Design review of a nanobody against a Spirochaetales nucleotidyltransferase domain-containing protein

A glutamate projects from a helix in the middle of the site, with a hydrophobic patch on one side and a lysine on the other. It belongs to the target, a nucleotidyltransferase domain-containing protein from Spirochaetales. All structures and binding outcomes here are computed predictions, and none has been measured.

Target sequence: MEDWPVTMRRFLQRRRMQRERTHQELHQRAAAQARDVVELIGQRYRPRRIIQWGSVLHPELFREFSDIDIAVEGITDPELFFRLVGDAEKLTTFPLDIVQLEQIDPAYRALILRKGVVVYECPQ

Starting nanobody: QVQLVESGGGLVQPGGSLRLSCVASGFVSPYGPTNWFRQAPGKEREFVAGVYGKFGSTYYADSVKGRFTVSRDDAKNTVYLQMNSLKPEDTGVYYCKRYDKPYGEDLWGQGTQVTVSS

Co-folded model of the target and the binder:
Amino acid sequence: MEDWPVTMRRFLQRRRMQRERTHQELHQRAAAQARDVVELIGQRYRPRRIIQWGSVLHPELFREFSDIDIAVEGITDPELFFRLVGDAEKLTTFPLDIVQLEQIDPAYRALILRKGVVVYECPQ
Amino acid sequence: QVQLVESGGGLVQPGGSLRLSCVASGFVSPYGPTNWFRQAPGKEREFVAGVYGKFGSTYYADSVKGRFTVSRDDAKNTVYLQMNSLKPEDTGVYYCKRYDKPYGEDLWGQGTQVTVSS
């Protein structure tokens, strides 16, 4: 007859591992959709740079309510940005937040540039 | 299904003001784009203004910049278009649009008429 505390520990460990696997799979889908968004923006709009930031960069923190966070540099025309966002929204089922790097608060811009990853840069 | 309802249109003299509302009747993503379009008789529908994202960034067509202001009240599921210094060329039916991400479709309101005339 197994000891009750040992059986409970095994049960709780299996639940934790299943949750971790579920979150890993969720993050993998978000990362794949984020790459699709970056590819469309780069190909169609040719910004100067695209920066990935936020929870997509941190797989162990990514959850069901987490966003895909992207900054674009070099898209300053409002109508062009509106089209870009509309196209990108159709490529993901996750919440998507795209910011124009030139239009946000300078302190926030600096944080994104420091903590983010450049995932696209238009050849000069 | 989520429905969008515009209101606040009417007849106003040049130089006047109107405030349009776009109310969503169900759950919508709070940060998704909400955009205003207008259509004058015999013309194509054109972009006017919009609001998007966590920080509520706003966007304006050149023809309305400085005269129109978009704002968002997330608690009421409502986006507003404040229209000041109205001109006869602002006349048309104003529509709001959202993309309903869970169902993959564009949502449009039925429109509200704005008429700027002496």

The first variant carries Y52F in CDR2, and the model predicts greatly impaired binding. The binder's Tyr52 rests against target Phe81, Val85 and Ile98 and hydrogen bonds to the backbone of Leu96 and Ile98. Phenylalanine lacks only the hydroxyl, yet the nanobody can no longer be placed reliably, which suggests that those bonds anchor it.

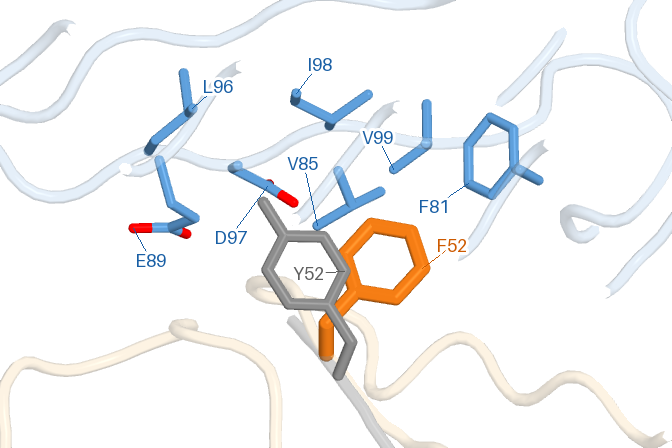
Y52F near target Val85, Leu96 and Ile98, with the old side chain gray, the new one orange and target residues blue. Dashes in these pictures mark polar contacts in a single prediction; the text counts only contacts that most of the models share.

Applied to the starting design, K101Y in CDR3 strongly disfavors predicted binding. The binder's Lys101 forms a salt bridge with target Glu89, the central glutamate, touches Thr93 and hydrogen bonds to the Phe94 backbone. Tyrosine leaves the pose uncertain, probably because a neutral ring cannot replace a flexible, charged amine.

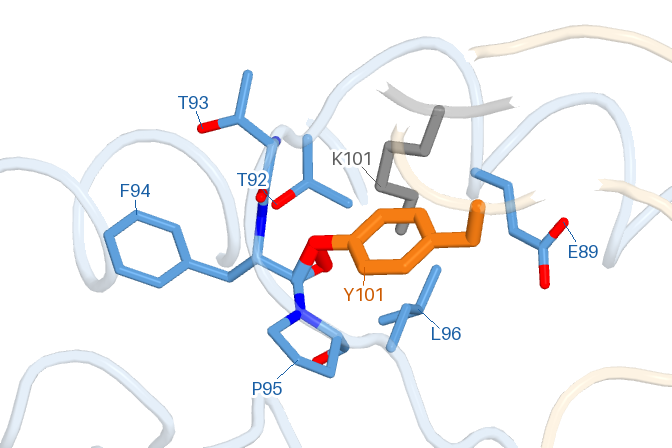
K101Y beside target Glu89, Thr93 and Phe94.

After F55Y in CDR2, the modelled interface is about as stable as before. The binder's Phe55 lies against target Val99 and Tyr108, whereas tyrosine meets Val99 and Trp53. Elsewhere, binder Tyr52 gains a hydrogen bond to target Glu89, and binder Phe47 loses target Glu79. These exchanges seem to cancel, and Phe55 stays.

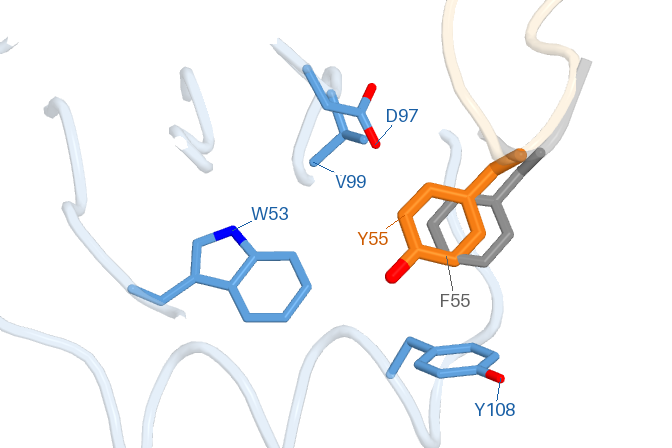
F55Y with target Trp53, Val99 and Tyr108.

For P33F in CDR1, the model predicts impaired binding. The binder's Pro33 fits against Val85 and Glu89 on the target helix, and phenylalanine yields no dependable pose. The ring may be too large, or the loop may need proline's rigidity.

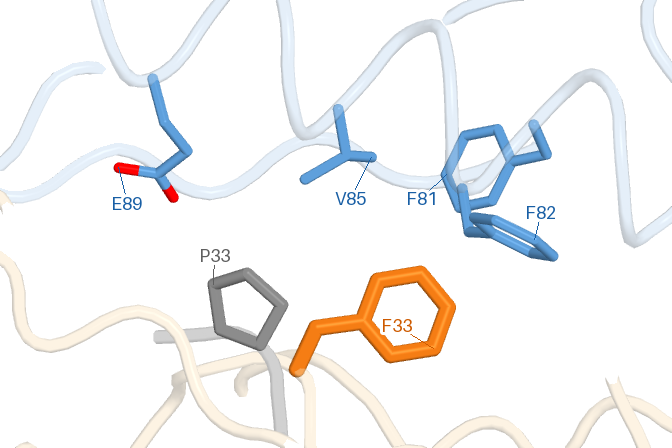
P33F near target Val85 and Glu89.

Also made on the starting design, Y59F in CDR2 disfavors predicted binding. The binder's Tyr59 leans on target Pro78 and Phe81, and without its hydroxyl the placement becomes uncertain. It has no hydrogen bond to the target in this design, so the contacts do not explain the loss.

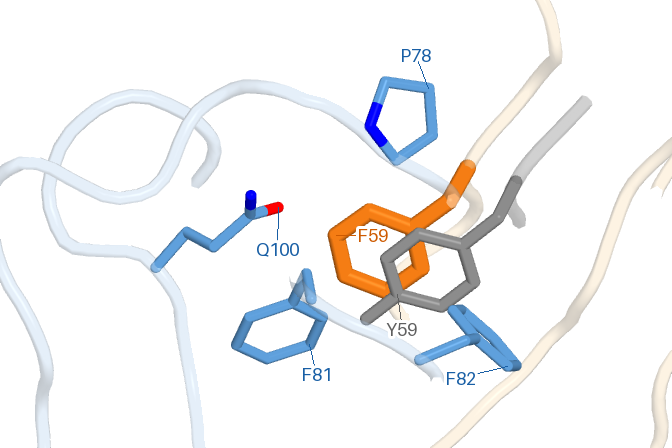
Y59F beside target Pro78 and Phe81.

The interface after K101P is expected to be far less stable. Proline cannot supply the lysine's bonds to target Glu89 and Phe94, and no convincing complex emerges. It may also distort CDR3, but the missing amine is a simpler reading that covers tyrosine too.

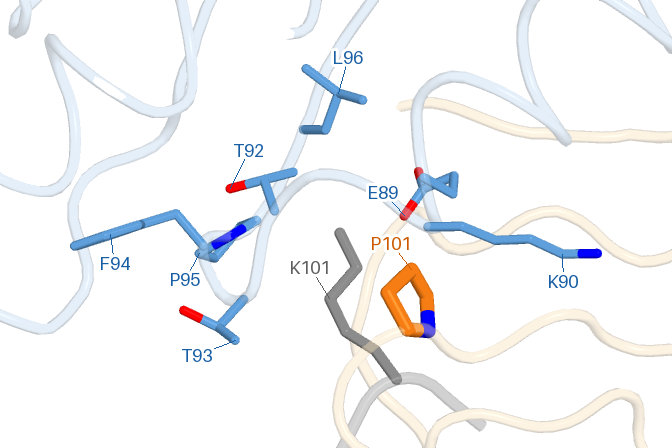
K101P laid onto the earlier design's pose, near target Glu89, Thr93 and Phe94.

The prediction for F55L is greatly improved binding. Leucine keeps the contact with target Tyr108 and gives up Val99. A smaller hydrophobic side chain may let CDR2 settle more comfortably, although the contacts alone do not account for so large a gain. This variant becomes the best design so far.

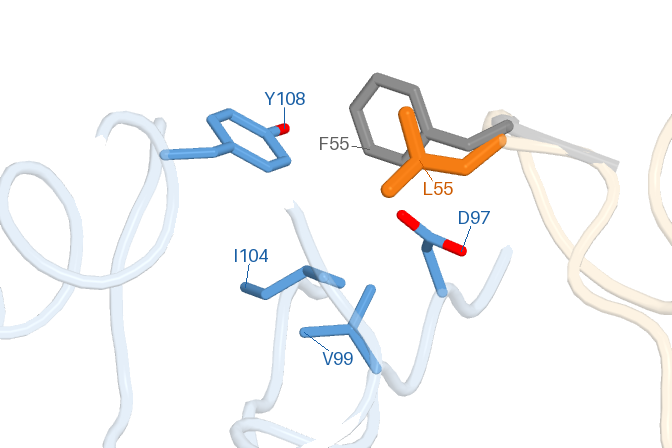
F55L with target Val99, Ile104 and Tyr108.

Added to that design, Y31I in CDR1 favors predicted binding. The binder's Tyr31 has no lasting contact with the target, while isoleucine reaches target Pro95. This nonpolar contact plausibly outweighs the accompanying loss of a salt bridge between binder Asp106 and target Lys90. Y31I is carried forward with F55L.

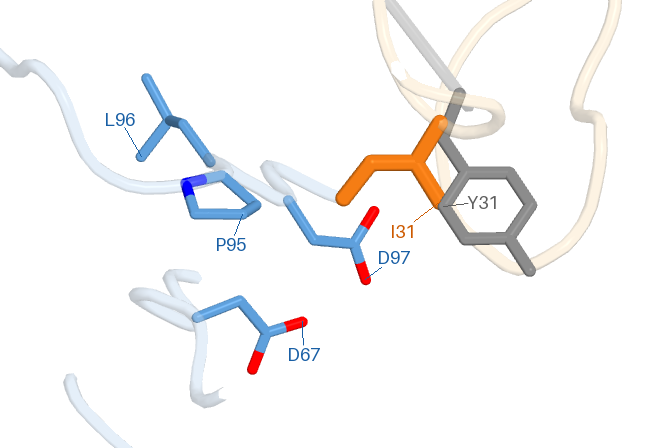
Y31I near target Pro95 and Asp97.

With D106Q in CDR3, the computed interface is far less stable. Both aspartate and glutamine only graze target Lys90. Binder Ile31 gains contact with target Asp97, while binder Lys101 loses its packing against target Glu89. These small shifts explain little, but the negative charge may attract Lys90 even without a steady salt bridge. Asp106 stays.

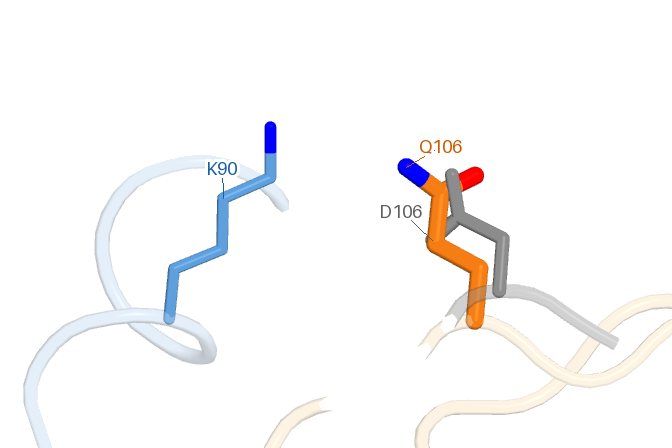
D106Q beside target Lys90.

For Y99D in CDR3, the model gives greatly impaired binding. The binder's Tyr99 lies across target Glu89 and Lys90. Aspartate forms a salt bridge with Lys90 but brings a negative charge close to Glu89. Binder Asp106 regains its own bridge, and binder Lys101 trades packing on Glu89 for a bond to its backbone. Repulsion and the loss of the ring probably outweigh the new bonds.

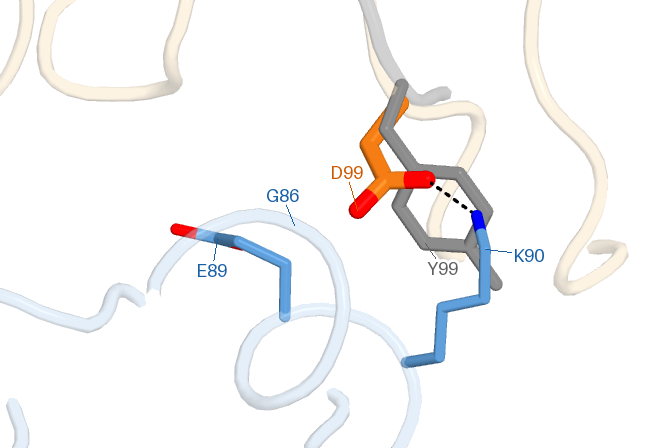
Y99D with target Gly86, Glu89 and Lys90.

Applied to the best design so far, K54Y in CDR2 strongly disfavors predicted binding. The binder's Lys54 forms salt bridges with target Asp67 and Asp69, and meets Asp97 through packing and a backbone hydrogen bond. With tyrosine the pose is unresolved, likely because this acidic cluster loses its positive partner.

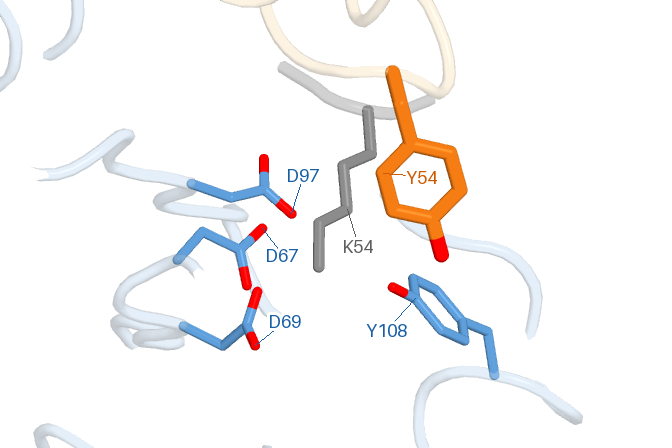
K54Y laid onto the earlier design's pose, near target Asp67, Asp69 and Asp97.

After G50L in CDR2, the modelled interface is more stable. The binder's Gly50 makes no consistent contact, whereas leucine reaches target Phe81 and Phe82, apparently filling a gap over the hydrophobic patch. Its neighbors adjust too: binder Phe47 gains target Pro78, binder Thr58 gains a backbone hydrogen bond to target Gln103, and binder Tyr59 exchanges target Phe82 for Gln103. G50L joins F55L and Y31I in the best design so far.

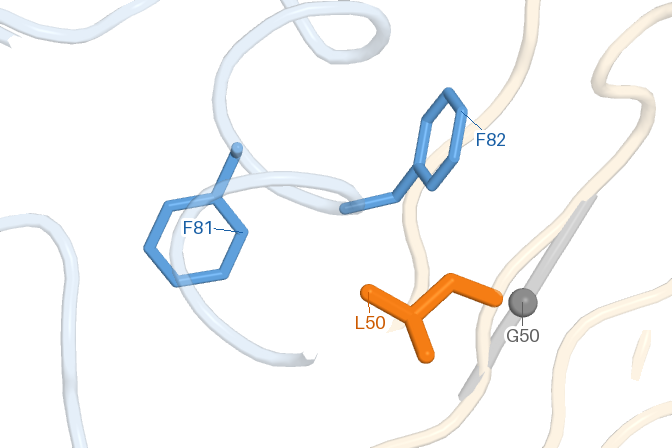
G50L beside target Phe81 and Phe82.

The model predicts greatly impaired binding for Y52T. The binder's Tyr52 now contacts target Val85, Asp97 and Ile98, still bonding to the backbone of Leu96 and Ile98. Threonine gives no trustworthy pose. It has a hydroxyl but is presumably too short to deliver it, so together with Y52F this suggests that both reach and hydroxyl matter.

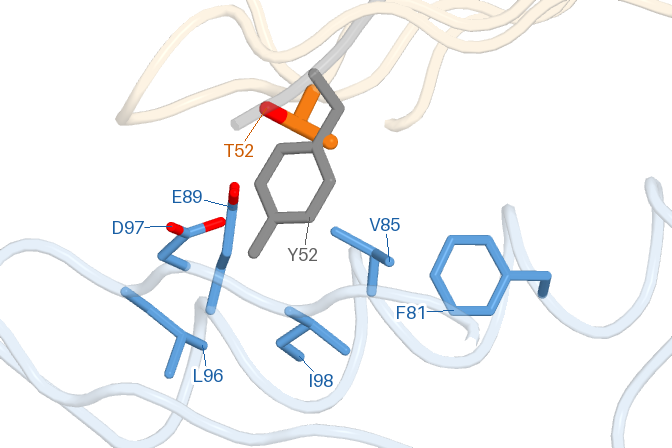
Y52T near target Val85, Leu96 and Ile98.

On the same design, K54P strongly disfavors computed binding. Proline has no charge to offer target Asp67 and Asp69, and its constrained backbone may disturb the bond to Asp97. The nanobody's position is again uncertain, as with tyrosine, which points to the lost charge as the shared cause.

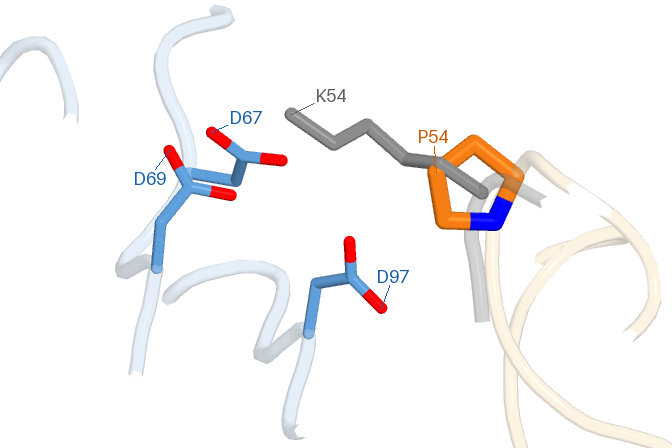
K54P laid onto the earlier design's pose, with target Asp67, Asp69 and Asp97.

The interface after Y99E is predicted to be far less stable. Where tyrosine covers target Glu89 and Lys90, glutamate merely brushes them and Gly86. Binder Phe47 also loses target Pro78 and Glu79, and binder Leu50 loses target Phe81. An acid of either length seems a poor substitute for a ring next to Glu89.

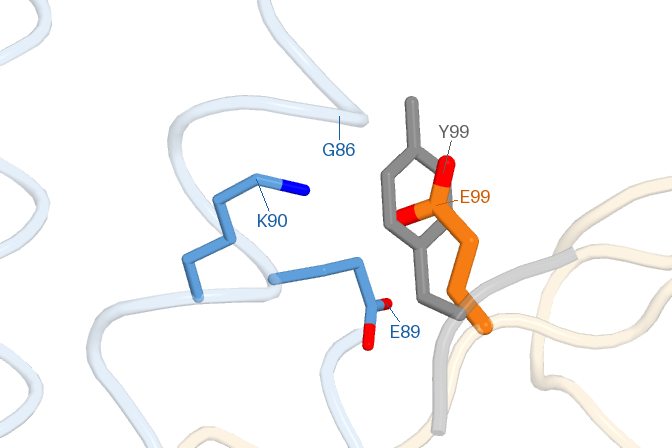
Y99E near target Gly86, Glu89 and Lys90.

For L55E, the prediction is greatly impaired binding. The binder's Leu55 rests on target Tyr108, and with glutamate the model finds no reliable arrangement. Since phenylalanine, tyrosine and leucine are all accommodated, the likely problem is a charge placed against a largely nonpolar surface.

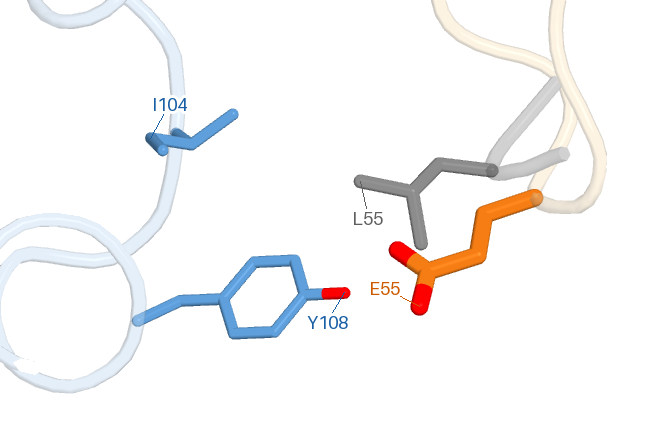
L55E laid onto the earlier design's pose, beside target Ile104 and Tyr108.

Applied to the best design so far, D106E is roughly neutral for predicted binding. In this design binder Asp106 forms a salt bridge with target Lys90, which glutamate keeps while adding some packing. Binder Lys101 moves its hydrogen bond from the backbone of target Phe94 to that of Glu89. Set beside D106Q, this suggests that charge matters more than length. The mutation is not carried forward.

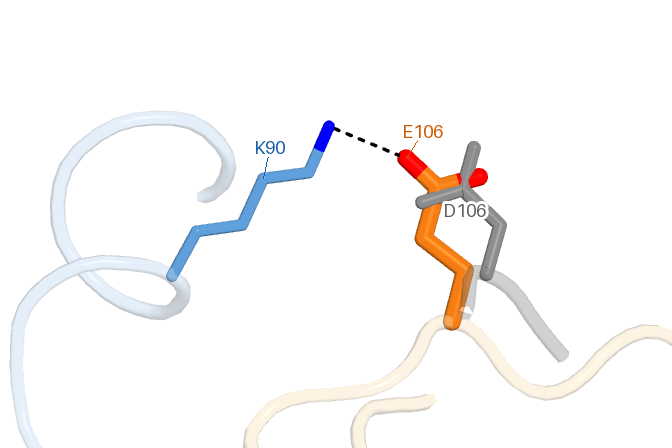
D106E beside target Lys90.

The best design overall combines Y31I, G50L and F55L. It is predicted to bind far better than the starting nanobody, and its interface is modelled with confidence.

Final sequence: QVQLVESGGGLVQPGGSLRLSCVASGFVSPIGPTNWFRQAPGKEREFVALVYGKLGSTYYADSVKGRFTVSRDDAKNTVYLQMNSLKPEDTGVYYCKRYDKPYGEDLWGQGTQVTVSS

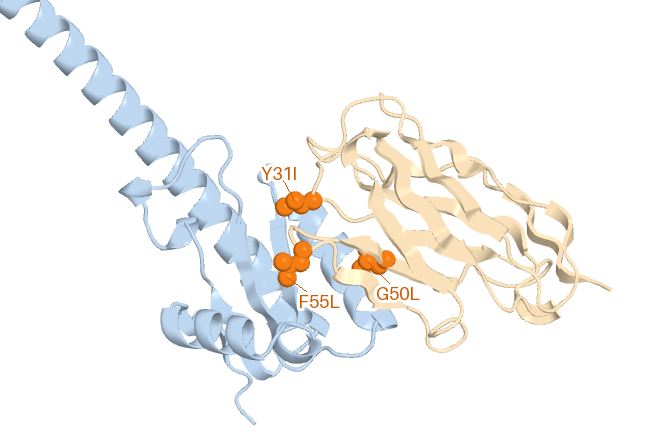
The whole final complex, with the target pale blue, the binder pale orange and the side chains from Y31I, G50L and F55L as orange spheres.

Against this target, the predictions favor keeping the polar anchors. These are binder Tyr52 for the backbone of the target strand at Leu96 and Ile98, binder Lys54 for target Asp67 and Asp69, and binder Lys101 for target Glu89 and the Phe94 backbone. They also favor binder Tyr99 across target Glu89 and Lys90, either acid at binder position 106, and leaving binder Pro33 and Tyr59 in place.

The predicted gains come from aliphatic side chains around those anchors: binder Ile31 on target Pro95, Leu50 on target Phe81 and Phe82, and Leu55 on target Tyr108. The binder's framework residues Phe37 and Phe47 also cover target Phe82, though neither is varied here. The predictions argue against removing the hydroxyl at binder position 52 or 59, shortening 52, putting a bulky ring at 33, neutralizing 54, 101 or 106, and placing an acid at 55 or 99.